User: The target is a DUF4926 domain-containing protein from Coriobacteriia.
Target sequence: MKPKLFSVVRLKDGIVGTVVDIWKGGEAYEFEPDDHSDLDDGAPLTYAISPKDIAEIIWSADRMAD
Starting antibody Fv, VH then VL, each numbered sequentially: VH: QVQLQQSGAELMKPGASVKISCKATGYTSTLYLIAWVKQRPGHGLEWIGEIFPKYGVTNYNEKFKGKATFTADTSSNTAYMQLSSLTSEDSAVYYCARIDLPLNAMSYWGQGTTLTVSS VL: DIQMTQTTSSLSASLGDRVTISCRASQDVGGNLNWYQQKPDGTVKLLIYYASNLASGVPSRFSGSGSGTDYSLTISNLEQEDIATYFCQQESSSSVTFGGGTKLEIK

Co-folded model of the target and the binder:
């Protein structure tokens, strides 16, 4: 499953969040989960996921017009 | 309680521009979209498009590209829609609505803003 | 674009009745179908999401059903507060479209 940048996805473990970066044409993604008590400095927690970790694409922007 | 408060009614001349605001209170989740909907008698409800305020990403109905422009100010929880080059066809009630992304539905609606464009 | 058709534009029913409002999509929408209530004063509320899930705070006399291209909203035990126009709405990766609405009156 290959989400576009800024797609909102549900992972197979049930966590919902946003794809904030794409690596090597979709071999991996940087994922920002929703509404976590993030790092102590308030920075959002992000981590790498693979296409296999994704259960569902909930939403993606349509960027077809250029 | 999530509430969406829209700016007041507008009376405009053809060729002008207008900016309608939509302020959210009572809920601060970051996984939401703000959608904009046009309602005219005889034309039903038309989806204009949506903005993902956290990332500034927009999605427009092709019919409204060039007519509508969305922005958002996350510090004030306010979304905006600007309508340009107004004509009588733009006279309508405009709603903003909050989409809670796990539900993927317009869970909360603003009260509507009436726009009248007349010479 | 996916066209959403509500064939009945208005209907009249009695308090306590059970009514069904139909919505047909021009192509399969996979259950991505929502229902909204618009009161006469313009107030809009979400009733049903994903074809059959009841939204928070909505009375259980409202229910949704259907799949593929054919969907229904059922209101059992009609109450005076149910006077409204009901819209179906589909969501897809490239578009959002609404049905034309069904105005419900209590006689």
């Amino acid at each position: 499953m290959k989400p576009k940048l800024f797609s909102v996805v549900r992972l197979k473990d049930g966590i919902v969040g946003t794809v904030v970066d794409i690596w090597k044409g979709g071999e991996a993604y940087e994922f920002e989960p929703d509404d976590h008590s993030d790092l102590d400095d308030g920075a959002p927690l992000t981590y790498a996921i693979s296409p296999k970790d994704i259960a569902e694409i909930i939403w993606s922007a349509d960027r077809m017009a250029d | 309680q999530v509430q969406l408060q829209q700016s007041g009614a507008e009376l405009m001349k053809p060729g002008a521009s207008v900016k309608i605001s939509c302020k959210a209170t009572g809920y601060t989740s970051t996984l939401y979209l703000i959608a904009w909907v046009k309602q005219r008698p005889g034309h039903g409800l038309e989806w204009i498009g949506e903005i993902f305020p956290k990332y500034g990403v927009t999605n427009y109905n092709e019919k409204f590209k060039g007519k509508a422009t969305f922005t958002a100010d996350t510090s004030s929880n306010t979304a905006y829609m600007q309508l340009s080059s107004l004509t009588s066809e733009d006279s309508a009630v405009y709603y903003c609505a909050r989409i809670d992304l796990p539900l993927n539905a317009m869970s909360y609606w603003g009260q509507g803003t009436t726009l009248t464009v007349s010479s | 674009d996916i066209q959403m058709t509500q064939t009945t534009s208005s209907l009249s029913a009695s308090l306590g009745d059970r009514v069904t409002i139909s919505c047909r999509a021009s192509q399969d929408v996979g259950g991505n179908l929502n229902w909204y209530q618009q009161k006469p004063d313009g107030t809009v509320k979400l009733l049903i999401y994903y074809a059959s899930n009841l939204a928070s705070g909505v009375p259980s006399r409202f229910s949704g059903s259907g799949s593929g291209t054919d969907y229904s909203l059922t209101i059992s035990n009609l109450e005076q507060e149910d006077i409204a126009t009901y819209f179906c709405q589909q969501e897809s990766s490239s578009s959002v479209t609404f049905g034309g609405g069904t105005k419900l009156e209590i006689k």
The structures and effects discussed here are computed, not measured, and may not reflect real binding. What happens with VH Leu101Phe and VH Asn104Met, both in CDR-H3, plus VL Glu91Gln in CDR-L3?

Advisor: This mutant is expected to be a stronger binder than the start, so all three swaps carry forward. VH Leu101 touches target Val8 and Trp59; Phe101 keeps both and adds Ile58. VH Asn104 gives up a side-chain hydrogen bond to the backbone of Ile58, while Met104 rests against Ile58 and Trp59. VL Glu91 has no lasting contact, and Gln91 only grazes Arg63. The likely gain is more nonpolar contact around Trp59, though the three effects can't be separated.

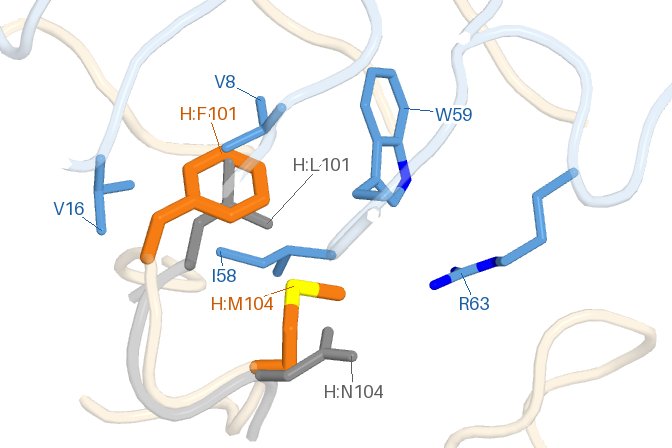
VH Leu101Phe and Asn104Met, with the old side chains in gray, the new ones in orange and target residues Val8, Val16, Ile58, Trp59 and Arg63 in blue. Here and below, any dashes link polar atoms that lie close in one sampled model; the discussion ignores those that don't recur across predictions.

User: On that design, what does VH Asn59Phe do in CDR-H2?

Advisor: Computed binding goes down sharply, and the swap is dropped. In the best design so far, Asn59 hydrogen-bonds through its side chain to the backbone of target Ser60 and Asp62, and also touches Asp62 and Met64. The model can't place the mutant reliably, so there are no new contacts to read. Phe can't make those side-chain hydrogen bonds, which probably matters here.

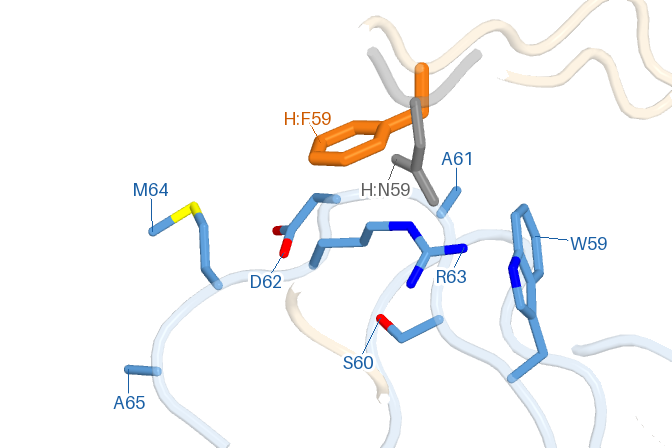
VH Asn59Phe beside target residues Trp59, Ser60, Ala61, Asp62, Arg63, Met64 and Ala65.

User: Next, three together: VH Leu33Val in CDR-H1, VH Tyr55Val in CDR-H2 and VL Ser93Ile in CDR-L3?

Advisor: The combination is predicted to impair binding, so none of it is kept. Before the change, VH Leu33 contacts target Trp59, and Tyr55 covers Phe6, Thr18 and Val20 while hydrogen-bonding to Glu32. VL Ser93 makes only marginal contact with Arg63 and Met64. The mutant's pose is too uncertain to interpret. Val has no polar group to replace the Tyr55 hydrogen bond, a plausible part of the loss, but no swap is tested alone.

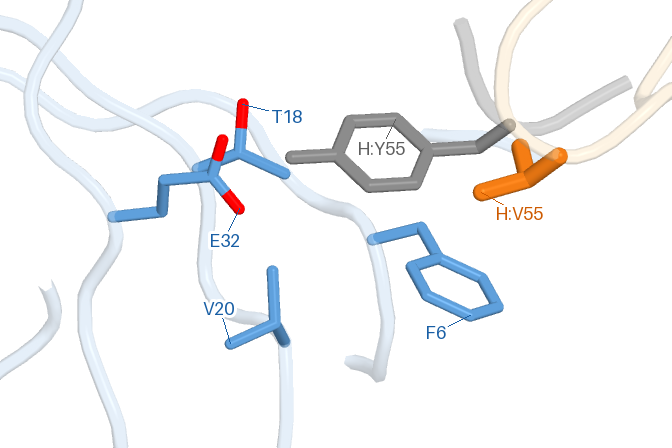
VH Tyr55Val beside target residues Phe6, Thr18, Val20 and Glu32.

User: And VH Glu50Ile with VH Phe52Ser, both in CDR-H2?

Advisor: This pair is expected to be a weaker binder, and the best design so far stands. Glu50 forms a hydrogen bond to target Trp59 and a salt bridge with Arg63; Ile50 keeps only nonpolar contact with Trp59. Phe52 touches Val8 and Trp59, whereas Ser52 holds on to nothing. The binder also shifts, bringing VH Leu31 against Gly17. Losing a charge partner for Arg63 and an aromatic ring together probably costs more than that contact returns.

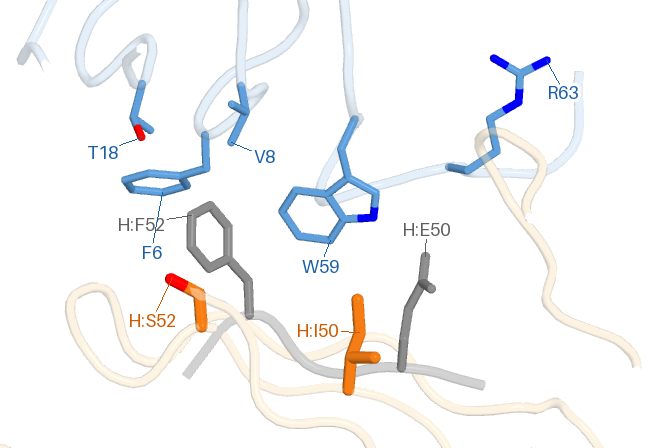
VH Phe52Ser and Glu50Ile beside target residues Phe6, Val8, Thr18, Trp59 and Arg63.

User: Moving to the light chain, what about VL Ser93Pro and VL Ser94Tyr in CDR-L3?

Advisor: Computed binding goes up, and both swaps join the best design so far. The two serines had only fleeting contact with the target. Pro93 now lies against Ile57, Ile58 and Trp59 and pairs backbone to backbone with Ser60; Tyr94 touches Ser60 and pairs the same way with Met64. Nearby, VL Ser92 gains a backbone hydrogen bond to Arg63. Larger side chains likely fill space the serines left open, but the pair is tested only together.

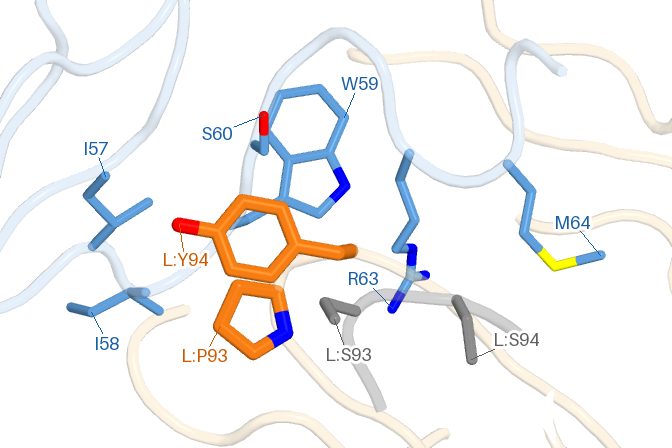
VL Ser93Pro and Ser94Tyr beside target residues Ile57, Ile58, Trp59, Ser60, Arg63 and Met64.

User: What if VH Leu31 in CDR-H1 is trimmed, as Leu31Ala?

Advisor: The smaller residue is predicted to improve binding, and Ala31 is carried forward. Leu31 touches target Val8 and Asp34; Ala31 keeps only Asp34. Several contacts elsewhere disappear too, including the VH Asn59 hydrogen bond to the backbone of Ala61. The contact list therefore doesn't explain the gain. It does suggest that a large nonpolar side chain isn't needed at this position.

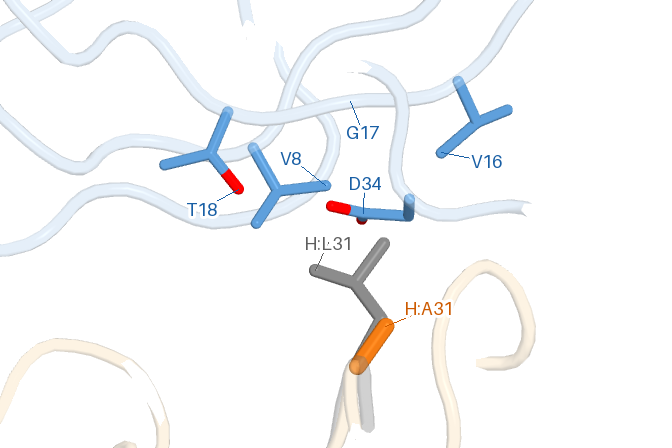
VH Leu31Ala beside target residues Val8, Val16, Gly17, Thr18 and Asp34.

User: With the light chain changed, does VH Asn59Phe behave differently?

Advisor: No, it is again expected to be a far weaker binder, and Asn59 stays. Asn59 now sits against target Asp62 and Arg63. Phe59 reaches Trp59, Ala61 and Asp62, but the whole pose shifts: VH Trp47 lets go of Met64 and Ala65, and VH Glu50 loses its salt bridge with Arg63. The bulkier ring probably fits only at the expense of these neighbors.

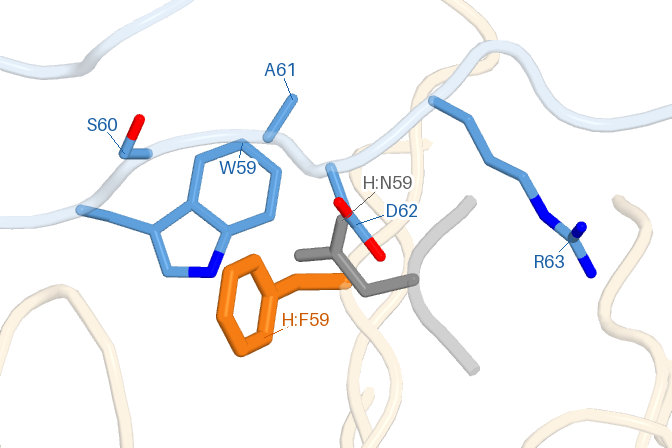
VH Asn59Phe in the later design, beside target residues Trp59, Ser60, Ala61, Asp62 and Arg63.

User: How about VH Tyr55Gly, VH Phe101Pro and VL Ser95Gly at once?

Advisor: Computed binding falls steeply, and all three are discarded. Tyr55 covers target Phe6, Thr18 and Val20 and hydrogen-bonds to Glu32; Phe101 touches Val8 and Trp59; VL Ser95 is only marginally involved with Arg63 and Met64. No dependable pose comes back for the mutant. Removing two aromatic side chains likely strips away much nonpolar contact, though the shares can't be divided.

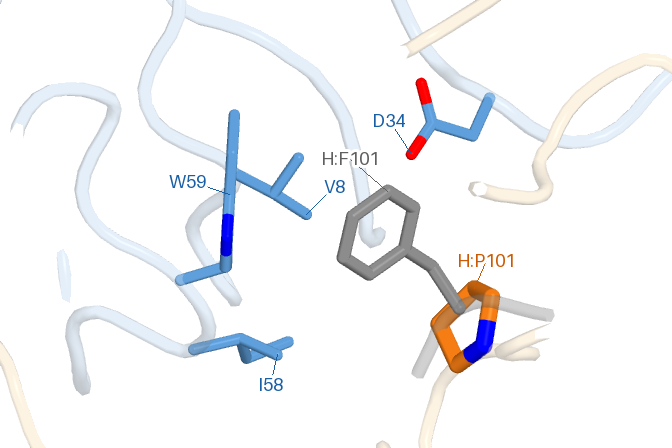
VH Phe101Pro, laid onto the earlier design's pose, beside target residues Val8, Asp34, Ile58 and Trp59.

User: A milder idea in CDR-H3: VH Phe101Tyr?

Advisor: Even this is predicted to impair binding severely, so Phe101 remains. Tyr101 keeps target Val8 but trades Trp59 for Val16 and Asp34. VH Pro102 also loses Val16, and VL Gln91 loses its hydrogen bond to Arg63. Since this swap stands alone, the result belongs to it: the added hydroxyl is probably unwelcome in a mostly nonpolar spot.

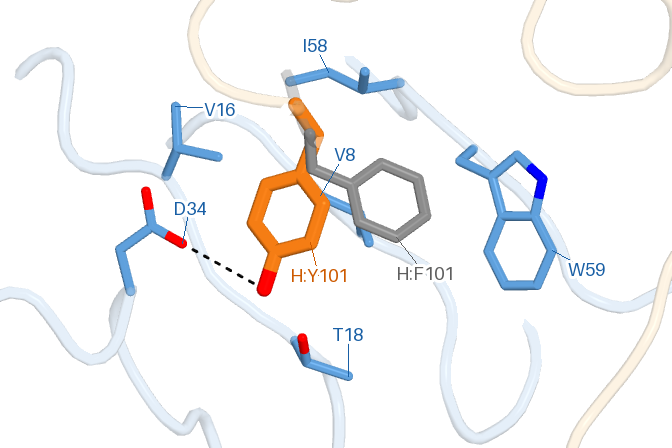
VH Phe101Tyr beside target residues Val8, Val16, Thr18, Asp34, Ile58 and Trp59.

User: Then VH Phe101Arg, together with VL Gln91Glu and VL Tyr94Gly?

Advisor: That mutant is expected to bind much more weakly, and nothing is kept. Arg101 does gain a salt bridge with target Asp34 and a hydrogen bond to Thr18, but loses Trp59. VL Glu91 drops Gln91's contacts with Arg63, and Gly94 drops Tyr94's with Ile57, Ser60 and Met64. The pose shifts, and VH Glu50 parts from Arg63. The new polar contacts apparently don't make up for these combined losses.

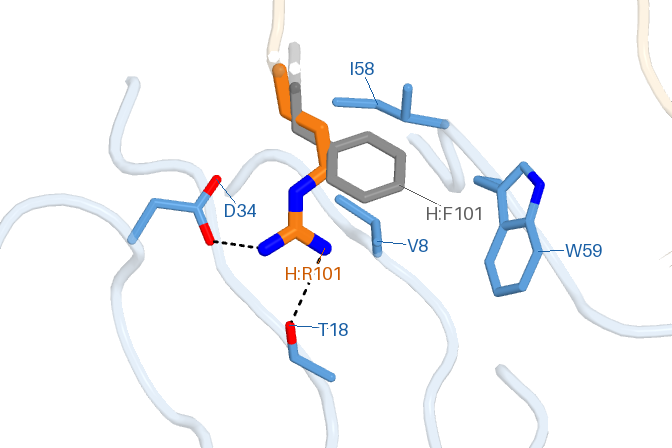
VH Phe101Arg beside target residues Val8, Thr18, Asp34, Ile58 and Trp59.

User: What do VH Leu33Pro and VH Phe52Gly do as a pair?

Advisor: Together they send computed binding down by a large margin; the best design so far is unchanged. Leu33 sits against target Trp59, and Phe52 against Val8 and Trp59. The mutant has no trustworthy pose. Gly has no side chain to replace the Phe ring, which likely contributes, while the share due to Pro33 is unknown.

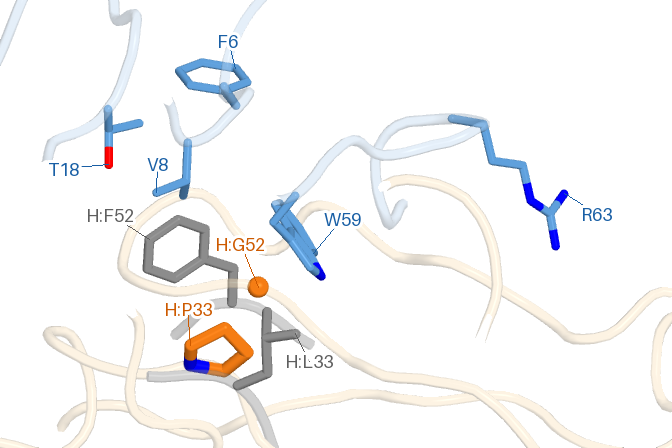
VH Phe52Gly and Leu33Pro beside target residues Phe6, Val8, Thr18, Trp59 and Arg63.

User: And VH Leu33Asn, VH Tyr55Asp and VH Pro102Val?

Advisor: This trio is predicted to be a far weaker binder and goes no further. Leu33 contacts target Trp59, Pro102 contacts Val16, and Tyr55 has its nonpolar contacts plus the hydrogen bond to Glu32. Once more the model settles on no clear pose. Asp55 would bring a negative charge to the region of Glu32, a probable source of repulsion, but the other two swaps may also matter.

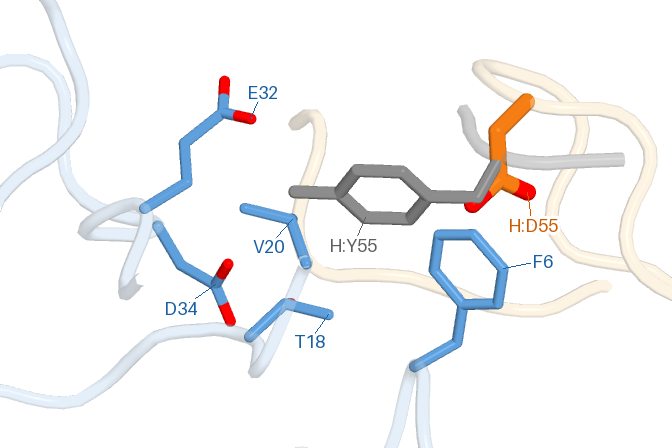
VH Tyr55Asp, laid onto the earlier design's pose, beside target residues Phe6, Thr18, Val20, Glu32 and Asp34.

User: Is VH Leu33Val tolerated when paired with VL Ser95His?

Advisor: The pair isn't: it is expected to bind far less well, and both swaps are dropped. Val33 still touches target Trp59, while VL His95 loses the slight contact Ser95 had with Arg63 and Met64. The binder shifts, costing VH Trp47 its hold on Met64 and Ala65 and VH Glu50 its salt bridge with Arg63. Those losses fit the result, but which swap causes the shift is unclear.

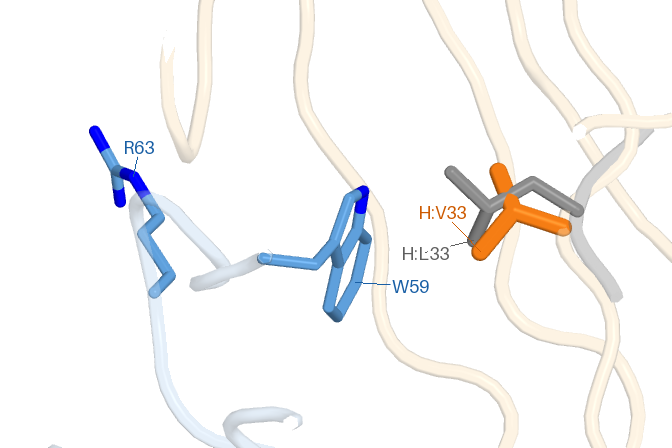
VH Leu33Val beside target residues Trp59 and Arg63.

User: What about a negative charge in CDR-H3, VH Phe101Asp, with VL Thr97Ile in CDR-L3?

Advisor: Computed binding drops heavily, so neither is adopted. Asp101 loses Phe101's contacts with target Val8 and Trp59 and sits close to Asp34, which has the same charge. VL Ile97 loses a faint contact with Asp66. Repulsion and lost nonpolar contact at 101 are the likely causes, though Ile97 can't be ruled out.

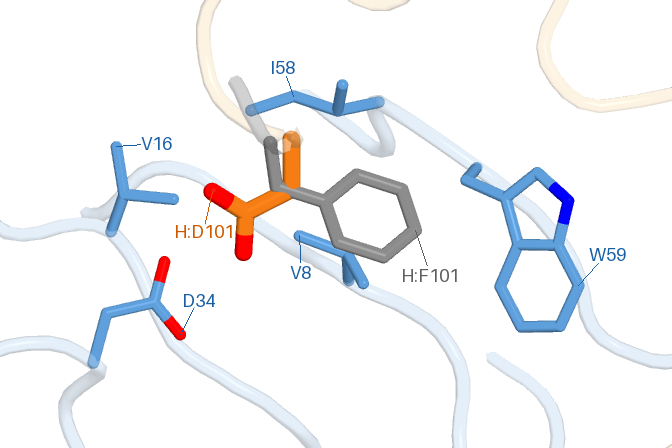
VH Phe101Asp beside target residues Val8, Val16, Asp34, Ile58 and Trp59.

User: Can another nonpolar residue stand in at VH 52, as Phe52Leu?

Advisor: Not according to the model, which predicts much weaker binding; Phe52 stays. Leu52 keeps target Trp59 but loses Val8. Contacts from VH Trp47 and Asn61 to Ala65, and from Pro102 to Val16, vanish as well. With only one swap made, the loss traces to Leu52, which is nonpolar but lacks the aromatic ring.

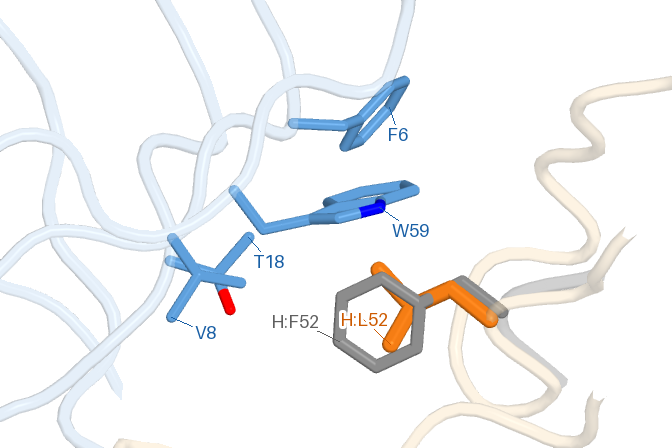
VH Phe52Leu beside target residues Phe6, Val8, Thr18 and Trp59.

User: Which design comes out best overall?

Advisor: It is the one carrying VH Leu31Ala, Leu101Phe and Asn104Met with VL Glu91Gln, Ser93Pro and Ser94Tyr. It is expected to be a far stronger binder than the start, with moderate confidence in its modelled interface.
Best design, VH then VL: VH: QVQLQQSGAELMKPGASVKISCKATGYTSTAYLIAWVKQRPGHGLEWIGEIFPKYGVTNYNEKFKGKATFTADTSSNTAYMQLSSLTSEDSAVYYCARIDFPLMAMSYWGQGTTLTVSS VL: DIQMTQTTSSLSASLGDRVTISCRASQDVGGNLNWYQQKPDGTVKLLIYYASNLASGVPSRFSGSGSGTDYSLTISNLEQEDIATYFCQQQSPYSVTFGGGTKLEIK

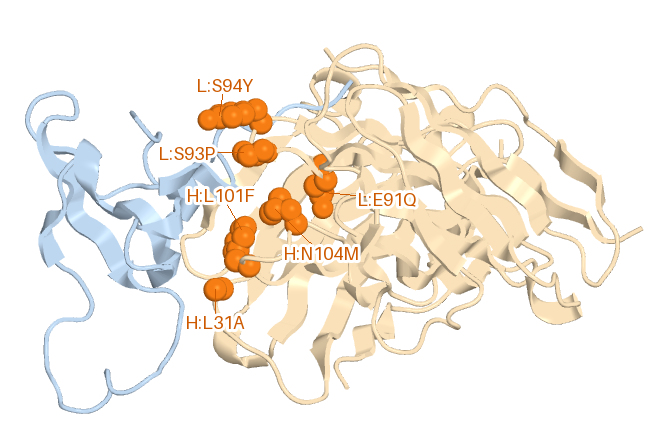
The whole complex, with the target in pale blue, the binder in pale orange and the side chains that differ from the start as orange spheres.

User: So what does this target want from a binder?

Advisor: The predictions favor aromatic and nonpolar side chains around target Val8 and Trp59, framed by well-placed polar contacts. At VH 101, Phe is favored: Tyr alone is predicted to be much worse, and Arg, Asp and Pro fare badly in combinations. At VH 52, Phe is again preferred, since even Leu alone costs a great deal. VH 59 wants Asn, with Phe failing in two backgrounds.

Other lessons are less certain because the swaps came together. Keeping VH Tyr55 looks wise for its contacts with Phe6, Thr18 and Val20 and its hydrogen bond to Glu32; every mutant replacing it is predicted to be worse. The same holds for VH Leu33 against Trp59, and for VH Glu50, whose negative charge suits Arg63. VH 31 favors small Ala over Leu, for reasons the contacts don't show. On the light chain, Pro93 and Tyr94 are favored as a pair along Ile57 to Met64, and Gln91 suits Arg63 in the final model.

What to avoid is polar or charged replacements at VH 101, loss of the ring at VH 52, bulk at VH 59, and changes that pull VH Trp47 and Glu50 away from Met64, Ala65 and Arg63.